User: The target is the Trm112p-like protein from Pirellulaceae, with this sequence: MIAPKLLSMLRCPIDGSQLHLVDDSLVKRINEAIEKGELRDRQDQKISDPIDGGLTTQRGNQIYPVRGSIPTLVADAAFQFENGG

The starting minibinder is: GEEYVRINFSPKEQKQLKRLFRAGMRKQKKLIRREKRLEKRTVKRMKRIEKAFNSPVFVVPKSDRSLVIILVAAGAEANGVDISEVLDILRQ

Modelled complex:
Amino acid sequence: MIAPKLLSMLRCPIDGSQLHLVDDSLVKRINEAIEKGELRDRQDQKISDPIDGGLTTQRGNQIYPVRGSIPTLVADAAFQFENGG
Amino acid sequence: GEEYVRINFSPKEQKQLKRLFRAGMRKQKKLIRREKRLEKRTVKRMKRIEKAFNSPVFVVPKSDRSLVIILVAAGAEANGVDISEVLDILRQ
């Protein structure tokens, strides 16, 4: 999982804001949606690999996947997790 | 007018961080290939950062800071190097 020290040094690639870990229950629901083939990124491409965590901003409107200890902090890899989860 | 990150590395730090960044680049390029829309722009940023390690004074735009940190950390993880020690170098 992402080290707290690494997380504290990272900033959102879109607006430079502070990042926070999503909670474990949200990660579980995201992975359930991935397993069902229901989750798409900002490019409308299906996300097929499970995540180990997620990073979000204060607004909480976008989530960047974490796999292992390293996040994918690029705008195009972000996804929204809507009411269907 | 863009703000910049400026860090003076010792010669040993410069060599180590360049090596780790390049290792992180290789790992991240595998992920980029899978997500083909991560893109020429990200590759250009990686190359700009890689070149910055060739100077005795490391200078990049602040917008590249997280990418530097992520790729160095990925390289440290891949090479069994203590990530915390590497991150301390980047904080100076």
């Amino acid at each position: 999982m992402i080290a707290p020290k690494l997380l504290s040094m990272l900033r959102c690639p879109i607006d430079g804001s502070q990042l926070h870990l999503v909670d474990d229950s949200l990660v579980k629901r995201i992975n359930e949606a991935i397993e069902k083939g229901e989750l798409r990124d900002r490019q409308d491409q299906k996300i097929s690999d499970p995540i180990d965590g997620g990073l979000t901003t204060q607004r909480g409107n976008q989530i960047y996947p974490v796999r292992g200890s390293i996040p994918t902090l690029v705008a195009d890899a972000a996804f929204q997790f809507e009411n269907g989860g | 007018g863009e703000e910049y990150v400026r860090i003076n590395f010792s010669p040993k730090e410069q060599k180590q961080l360049k090596r780790l960044f390049r290792a992180g680049m290789r790992k991240q390029k595998k992920l980029i290939r899978r997500e083909k829309r991560l893109e020429k722009r990200t590759v250009k940023r990686m190359k700009r950062i890689e070149k910055a390690f060739n100077s005795p004074v490391f200078v990049v735009p602040k917008s590249d800071r997280s990418l530097v940190i992520i790729l160095v950390a990925a390289g440290a993880e891949a090479n069994g190097v203590d990530i915390s020690e590497v991150l301390d170098i980047l904080r100076q």

How does it sit on the target?

Model: All structures and outcomes here are computed predictions, not assay results. The binder's third helix lays Ile69, Ile70, Ala73 and Ala74 across a hydrophobic patch formed by target Leu6, Met9, Leu10, Ile70, Pro71 and Leu73. Its fourth helix meets target Lys5, Leu6 and Met9, and binder Arg34, in a loop, forms a salt bridge with target Asp49.

User: What does the first trial, leucine in place of Ile32, do?

Model: Ile32, in the binder's first helix, has no steady target contact. Predicted affinity increases, and this becomes the current lead. Leu32 only grazes target Thr72 and Val74, while binder Glu39 now rests against target Asp76. Leucine's greater preference for helices may contribute.

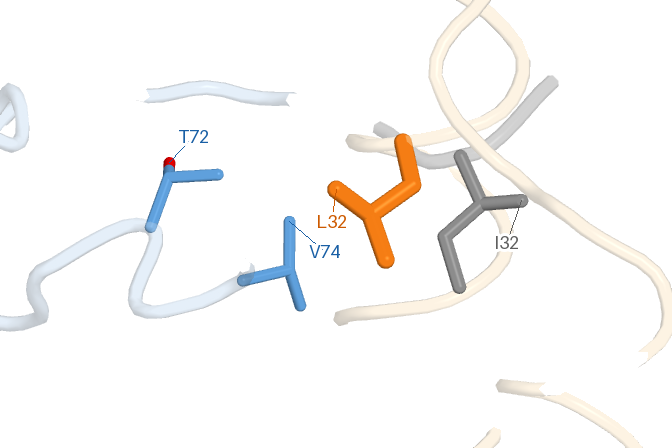
Leucine (orange) in place of Ile32 (gray), with target Thr72 and Val74 (blue). In every panel, a dashed line is a polar contact in that particular model; the text follows the consensus of the predictions, so the two can differ.

User: And aspartate in place of Glu50?

Model: Glu50, in the binder's second helix, also lacks a lasting contact. The variant scores above the current lead and replaces it. Asp50 finds no partner either, so its contacts don't explain the gain, though binder Glu39 adds a hydrogen bond to the backbone of target Asp76.

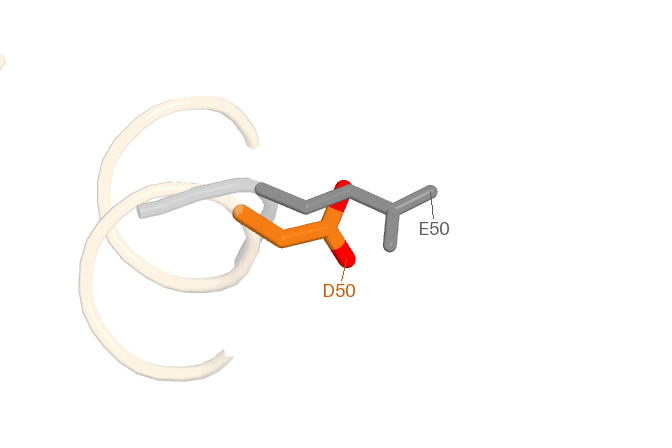
Aspartate in place of Glu50, with no target residue near enough to draw.

User: What about histidine in place of Leu87?

Model: Leu87, in the fourth helix, nestles against target Lys5, Leu6 and Met9. Predicted affinity decreases sharply. The variant cannot be placed reliably on the target; polar histidine probably suits this greasy surface poorly.

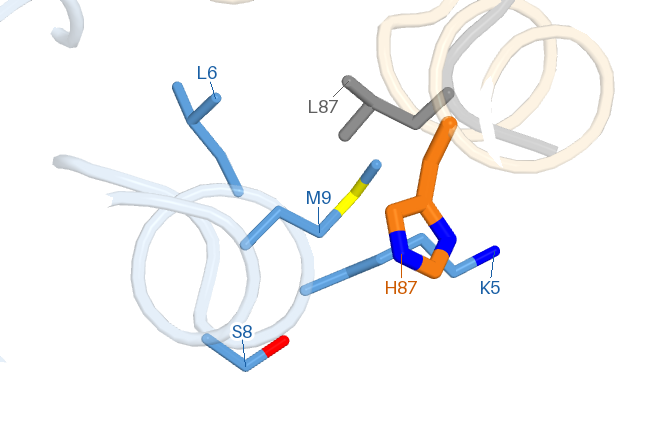
Histidine in place of Leu87, overlaid on the earlier pose, with target Lys5, Leu6, Ser8 and Met9.

User: Tryptophan in place of Asp88?

Model: Asp88, next along that helix, forms a salt bridge with target Lys5. The variant is expected to be a weaker binder. Trp88 makes no steady contact, and binder Ser84 loses its hydrogen bond to that lysine. Losing these polar links is the likely cost.

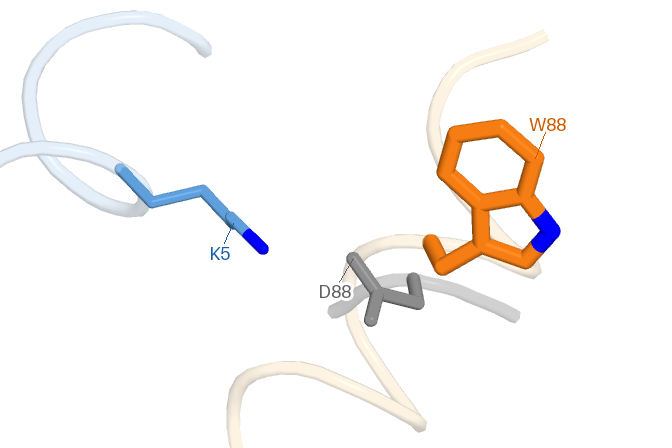
Tryptophan in place of Asp88, with target Lys5.

User: How about aspartate in place of Gln28 together with tryptophan in place of Ala74?

Model: Gln28, in the first helix, brushes target Ile70 and Pro71, and Ala74 sits against that same isoleucine. The pair scores far below the current lead. Asp28 skims target Ile70, Trp74 meets target Ser69 and Ile70, and contacts shift elsewhere. The large ring may displace the binder, but this trial cannot separate the mutations.

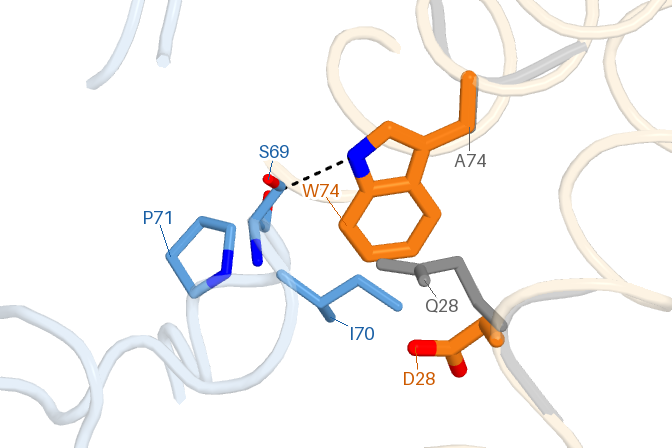
Aspartate in place of Gln28 and tryptophan in place of Ala74, the old binder overlaid on the new pose, with target Ser69, Ile70 and Pro71.

User: Leucine in place of Ile69?

Model: Ile69 lies against target Met9 and Leu10. The mutation is predicted to destabilize the complex. Leucine keeps both partners, but binder Leu32 and Glu39 lose contact with target Val74 and Asp76, respectively, suggesting that the new shape shifts how the binder sits.

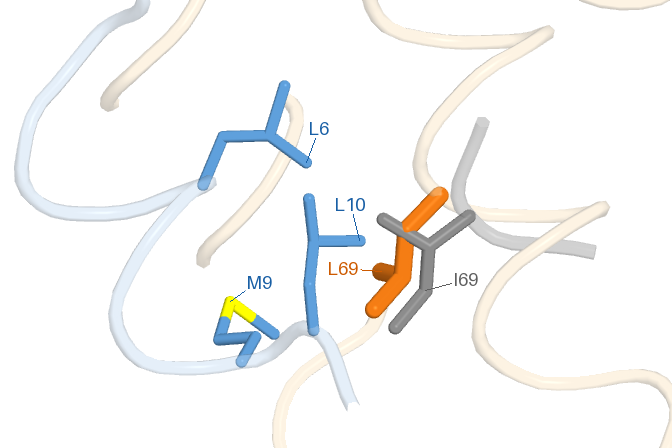
Leucine in place of Ile69, with target Leu6, Met9 and Leu10.

User: What happens with tyrosine in place of Arg37?

Model: Arg37, in the second helix, forms a salt bridge with target Asp41 and touches Asp76 and Ala77. Predicted affinity is about unchanged, and the current lead stays. Tyrosine hydrogen-bonds to target Asp41 and adds contact with Gln43 and Val74, perhaps offsetting the lost charge pairing.

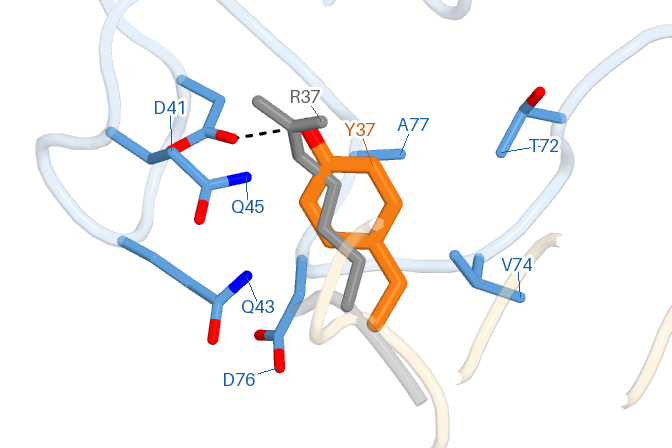
Tyrosine in place of Arg37, with target Asp41, Gln43, Gln45, Thr72, Val74, Asp76 and Ala77.

User: Tryptophan in place of Ser84?

Model: Ser84, in the fourth helix, hydrogen-bonds to target Lys5. This variant scores below the current lead. The ring covers target Ala3, Lys5 and Leu6, but binder Ala73 parts from target Leu6, and binder Leu87 from target Lys5. Bulk seems to cost existing packing along with the hydrogen bond.

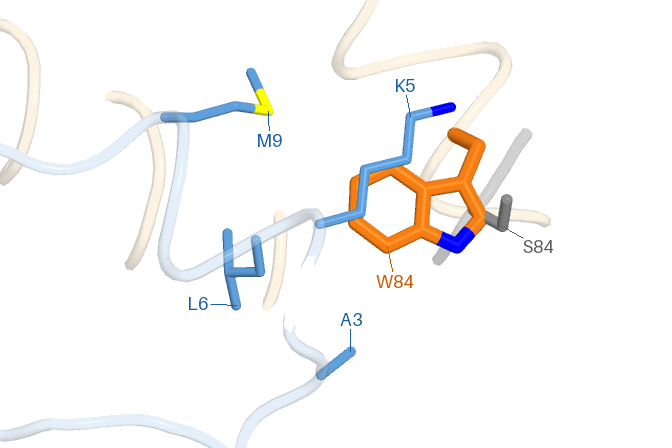
Tryptophan in place of Ser84, with target Ala3, Lys5, Leu6 and Met9.

User: And valine in place of the binder's Ile70?

Model: In the current lead, this isoleucine contacts target Leu10 and Pro71. Predicted affinity increases greatly, and the mutation is carried forward. Valine keeps both and also reaches target Leu73, while binder Ser84 gains a backbone hydrogen bond to target Lys5. The smaller side chain may let the helix settle more snugly.

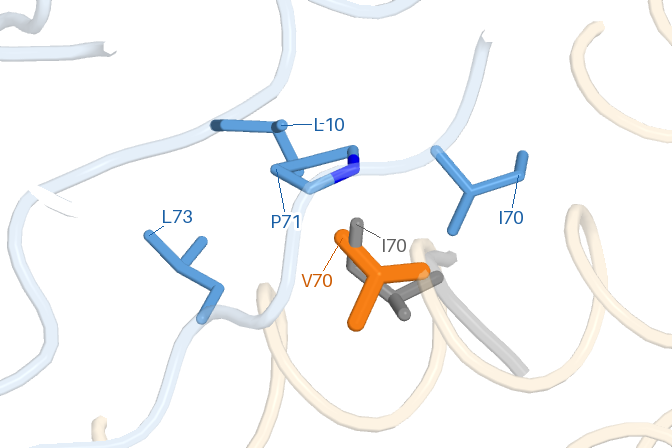
Valine in place of binder Ile70, with target Leu10, Ile70, Pro71 and Leu73.

User: Phenylalanine in place of Leu67?

Model: Leu67, in the third helix, only brushes target Leu73 and Val74. The variant is expected to be a much weaker binder. Phe67 presses against target Val74. The contacts don't explain so large a drop, though the ring may fit awkwardly.

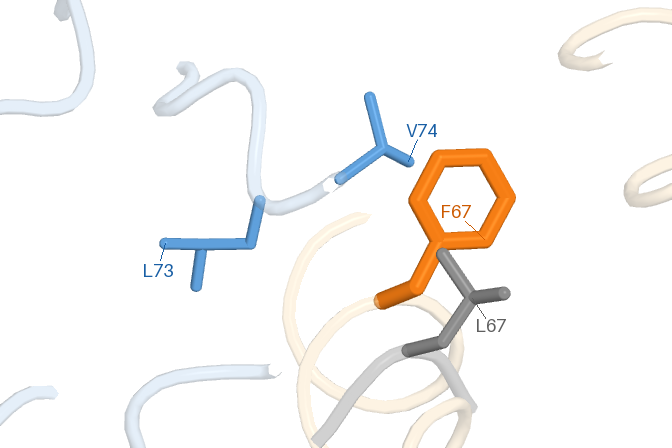
Phenylalanine in place of Leu67, with target Leu73 and Val74.

User: What about tyrosine in place of Leu67 plus asparagine in place of Ile69?

Model: Leu67 skirts target Leu73 and Val74, while Ile69 covers target Met9 and Leu10. Predicted affinity decreases. Tyr67 meets target Val74; Asn69 touches target Met9 and hydrogen-bonds to its backbone, but leaves Leu10. Binder Val70 also loses target Pro71. Poorer hydrophobic packing is a plausible cause, and either mutation could contribute.

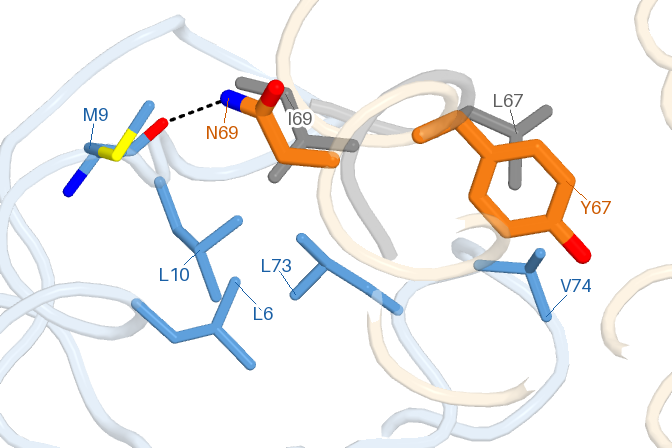
Tyrosine in place of Leu67 and asparagine in place of Ile69, with target Leu6, Met9, Leu10, Leu73 and Val74.

User: Threonine in place of Glu77, with tyrosine in place of Asp88?

Model: Glu77, in the third helix, hydrogen-bonds to target Ser69, and Asp88 pairs with target Lys5. Together the mutations are predicted to destabilize the complex severely. Thr77 just grazes target Ile70, Tyr88 has no steady partner, and binder Ser84 loses its bonds to target Lys5. Polar losses at both sites may add up.

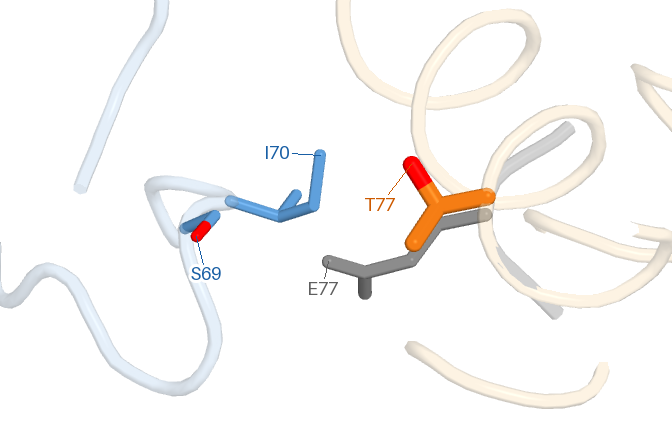
Threonine in place of Glu77, with target Ser69 and Ile70.

User: And leucine in place of Asp88, alone?

Model: This again removes the salt bridge to target Lys5. The design scores below the current lead. Leu88 makes no lasting contact, and binder Ser84 lets go of the lysine. Every replacement of Asp88 shares this pattern, suggesting that aspartate holds the lysine in position.

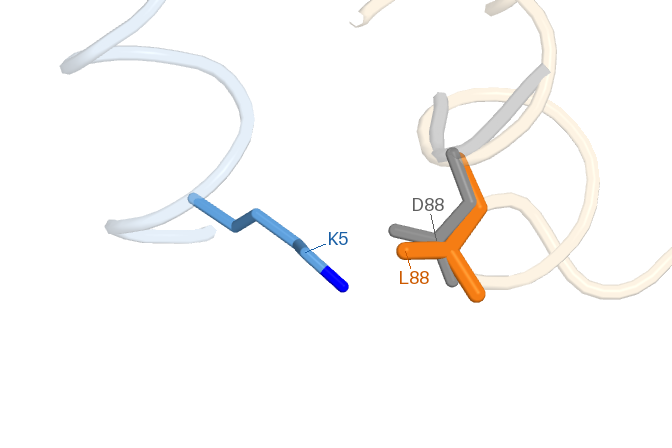
Leucine in place of Asp88, with target Lys5.

User: Phenylalanine in place of Ala74?

Model: Ala74 tucks against target Ile70. Predicted affinity decreases steeply. Phenylalanine contacts target Ser69 and Ile70, as tryptophan does, while binder Arg91 loses target Met9. With the mutation isolated, too little room for a ring becomes a likelier explanation.

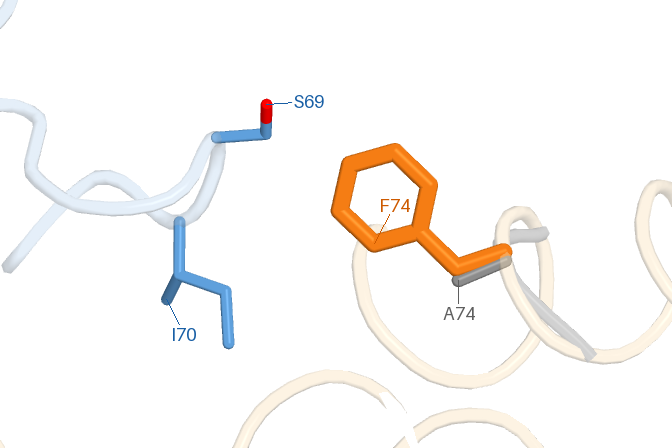
Phenylalanine in place of Ala74, the old binder overlaid on the new pose, with target Ser69 and Ile70.

User: How does aspartate in place of Glu39 fare?

Model: Glu39, in the second helix, touches target Asp76 despite their like charges and hydrogen-bonds to it through the binder's backbone. The variant scores far below the current lead. Asp39 stays against Asp76 without that bond, and binder Val70 loses target Pro71. The shorter side chain may leave the repulsion less well compensated.

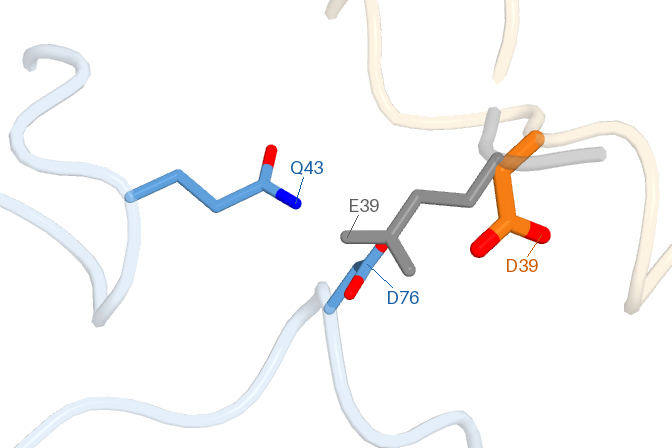
Aspartate in place of Glu39, with target Gln43 and Asp76.

User: Leucine in place of Ser66?

Model: Ser66, in the third helix, touches target Leu10 and hydrogen-bonds to the backbone of Arg11. A much weaker binder is expected. Leucine contacts both but has no hydroxyl for that bond. Binder Ile69 and Val70 also lose target Leu10, as though wedged away.

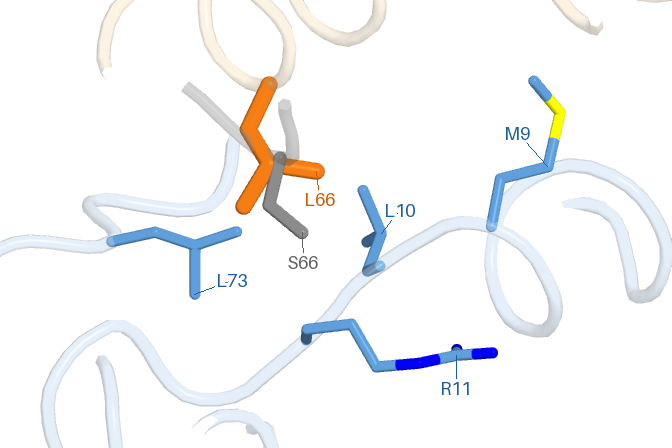
Leucine in place of Ser66, with target Met9, Leu10, Arg11 and Leu73.

User: Valine in place of Gln28?

Model: In the current lead, Gln28 hydrogen-bonds to the backbone of target Pro71. The mutation is predicted to destabilize the complex greatly. Val28 has no steady contact, and binder Ser66 slips off target Leu10. Like aspartate, valine probably lacks the reach and hydrogen-bond donor that glutamine offers.

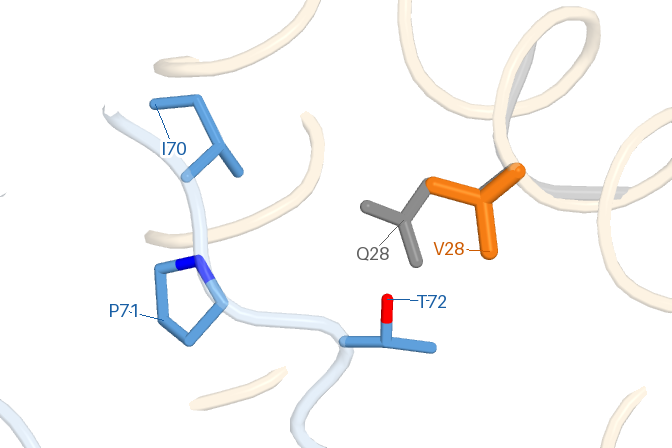
Valine in place of Gln28, with target Ile70, Pro71 and Thr72.

User: What about alanine in place of Leu31 with lysine in place of Arg37?

Model: Leu31, in the first helix, grazes target Thr72. Arg37 now pairs with target Asp41 and hydrogen-bonds to the backbone of Lys46. Predicted affinity increases, making this the current lead. Ala31 rests against target Arg67, Lys37 touches and hydrogen-bonds to target Gln45, and binder Gln28 settles against target Ile70. This region may be seated better, though neither mutation can be credited alone.

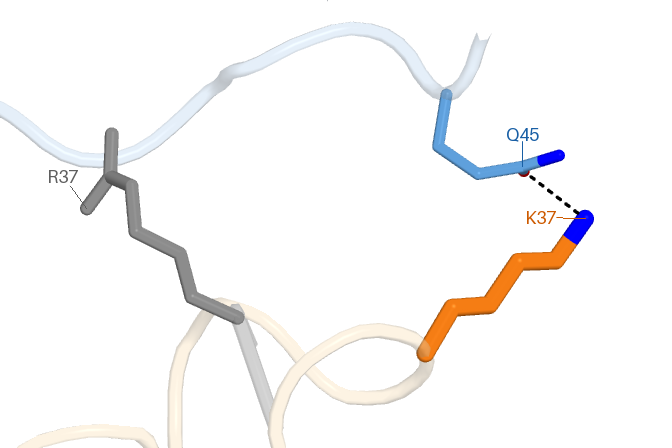
Lysine in place of Arg37, the old binder overlaid on the new pose, with target Gln45.

User: Which design is best overall, and what does this target want?

Model: The best carries Ala31, Leu32, Lys37, Asp50 and Val70, and scores far above the start, with a confidently predicted interface: GEEYVRINFSPKEQKQLKRLFRAGMRKQKKALRREKKLEKRTVKRMKRIDKAFNSPVFVVPKSDRSLVIVLVAAGAEANGVDISEVLDILRQ

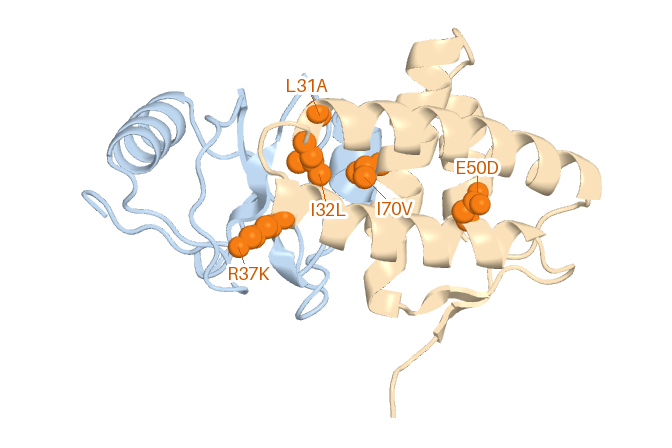
The final complex, with the target pale blue, the binder pale orange and side chains changed from the start as orange spheres.

The predictions favor compact hydrophobic side chains on the binder's third helix: Ile69 against target Met9 and Leu10, Val70 against target Leu10, Pro71 and Leu73, and Ala74 against target Ile70. Beside them, they favor small, polar Ser66, bonded to the backbone of target Arg11. On the fourth helix, they favor hydrophobic Leu87, with Ser84 and acidic Asp88 holding target Lys5.

Binder Gln28 and Glu39 are preferred over the shorter replacements tried, although Glu39 has no steady contact in the final model. Position 37 is more tolerant, accepting tyrosine or, alongside Ala31, lysine. The predictions argue against aromatic rings at binder positions 67, 74 and 84, histidine at 87, and trading polar contacts at 28, 66 or 88 for hydrophobic side chains.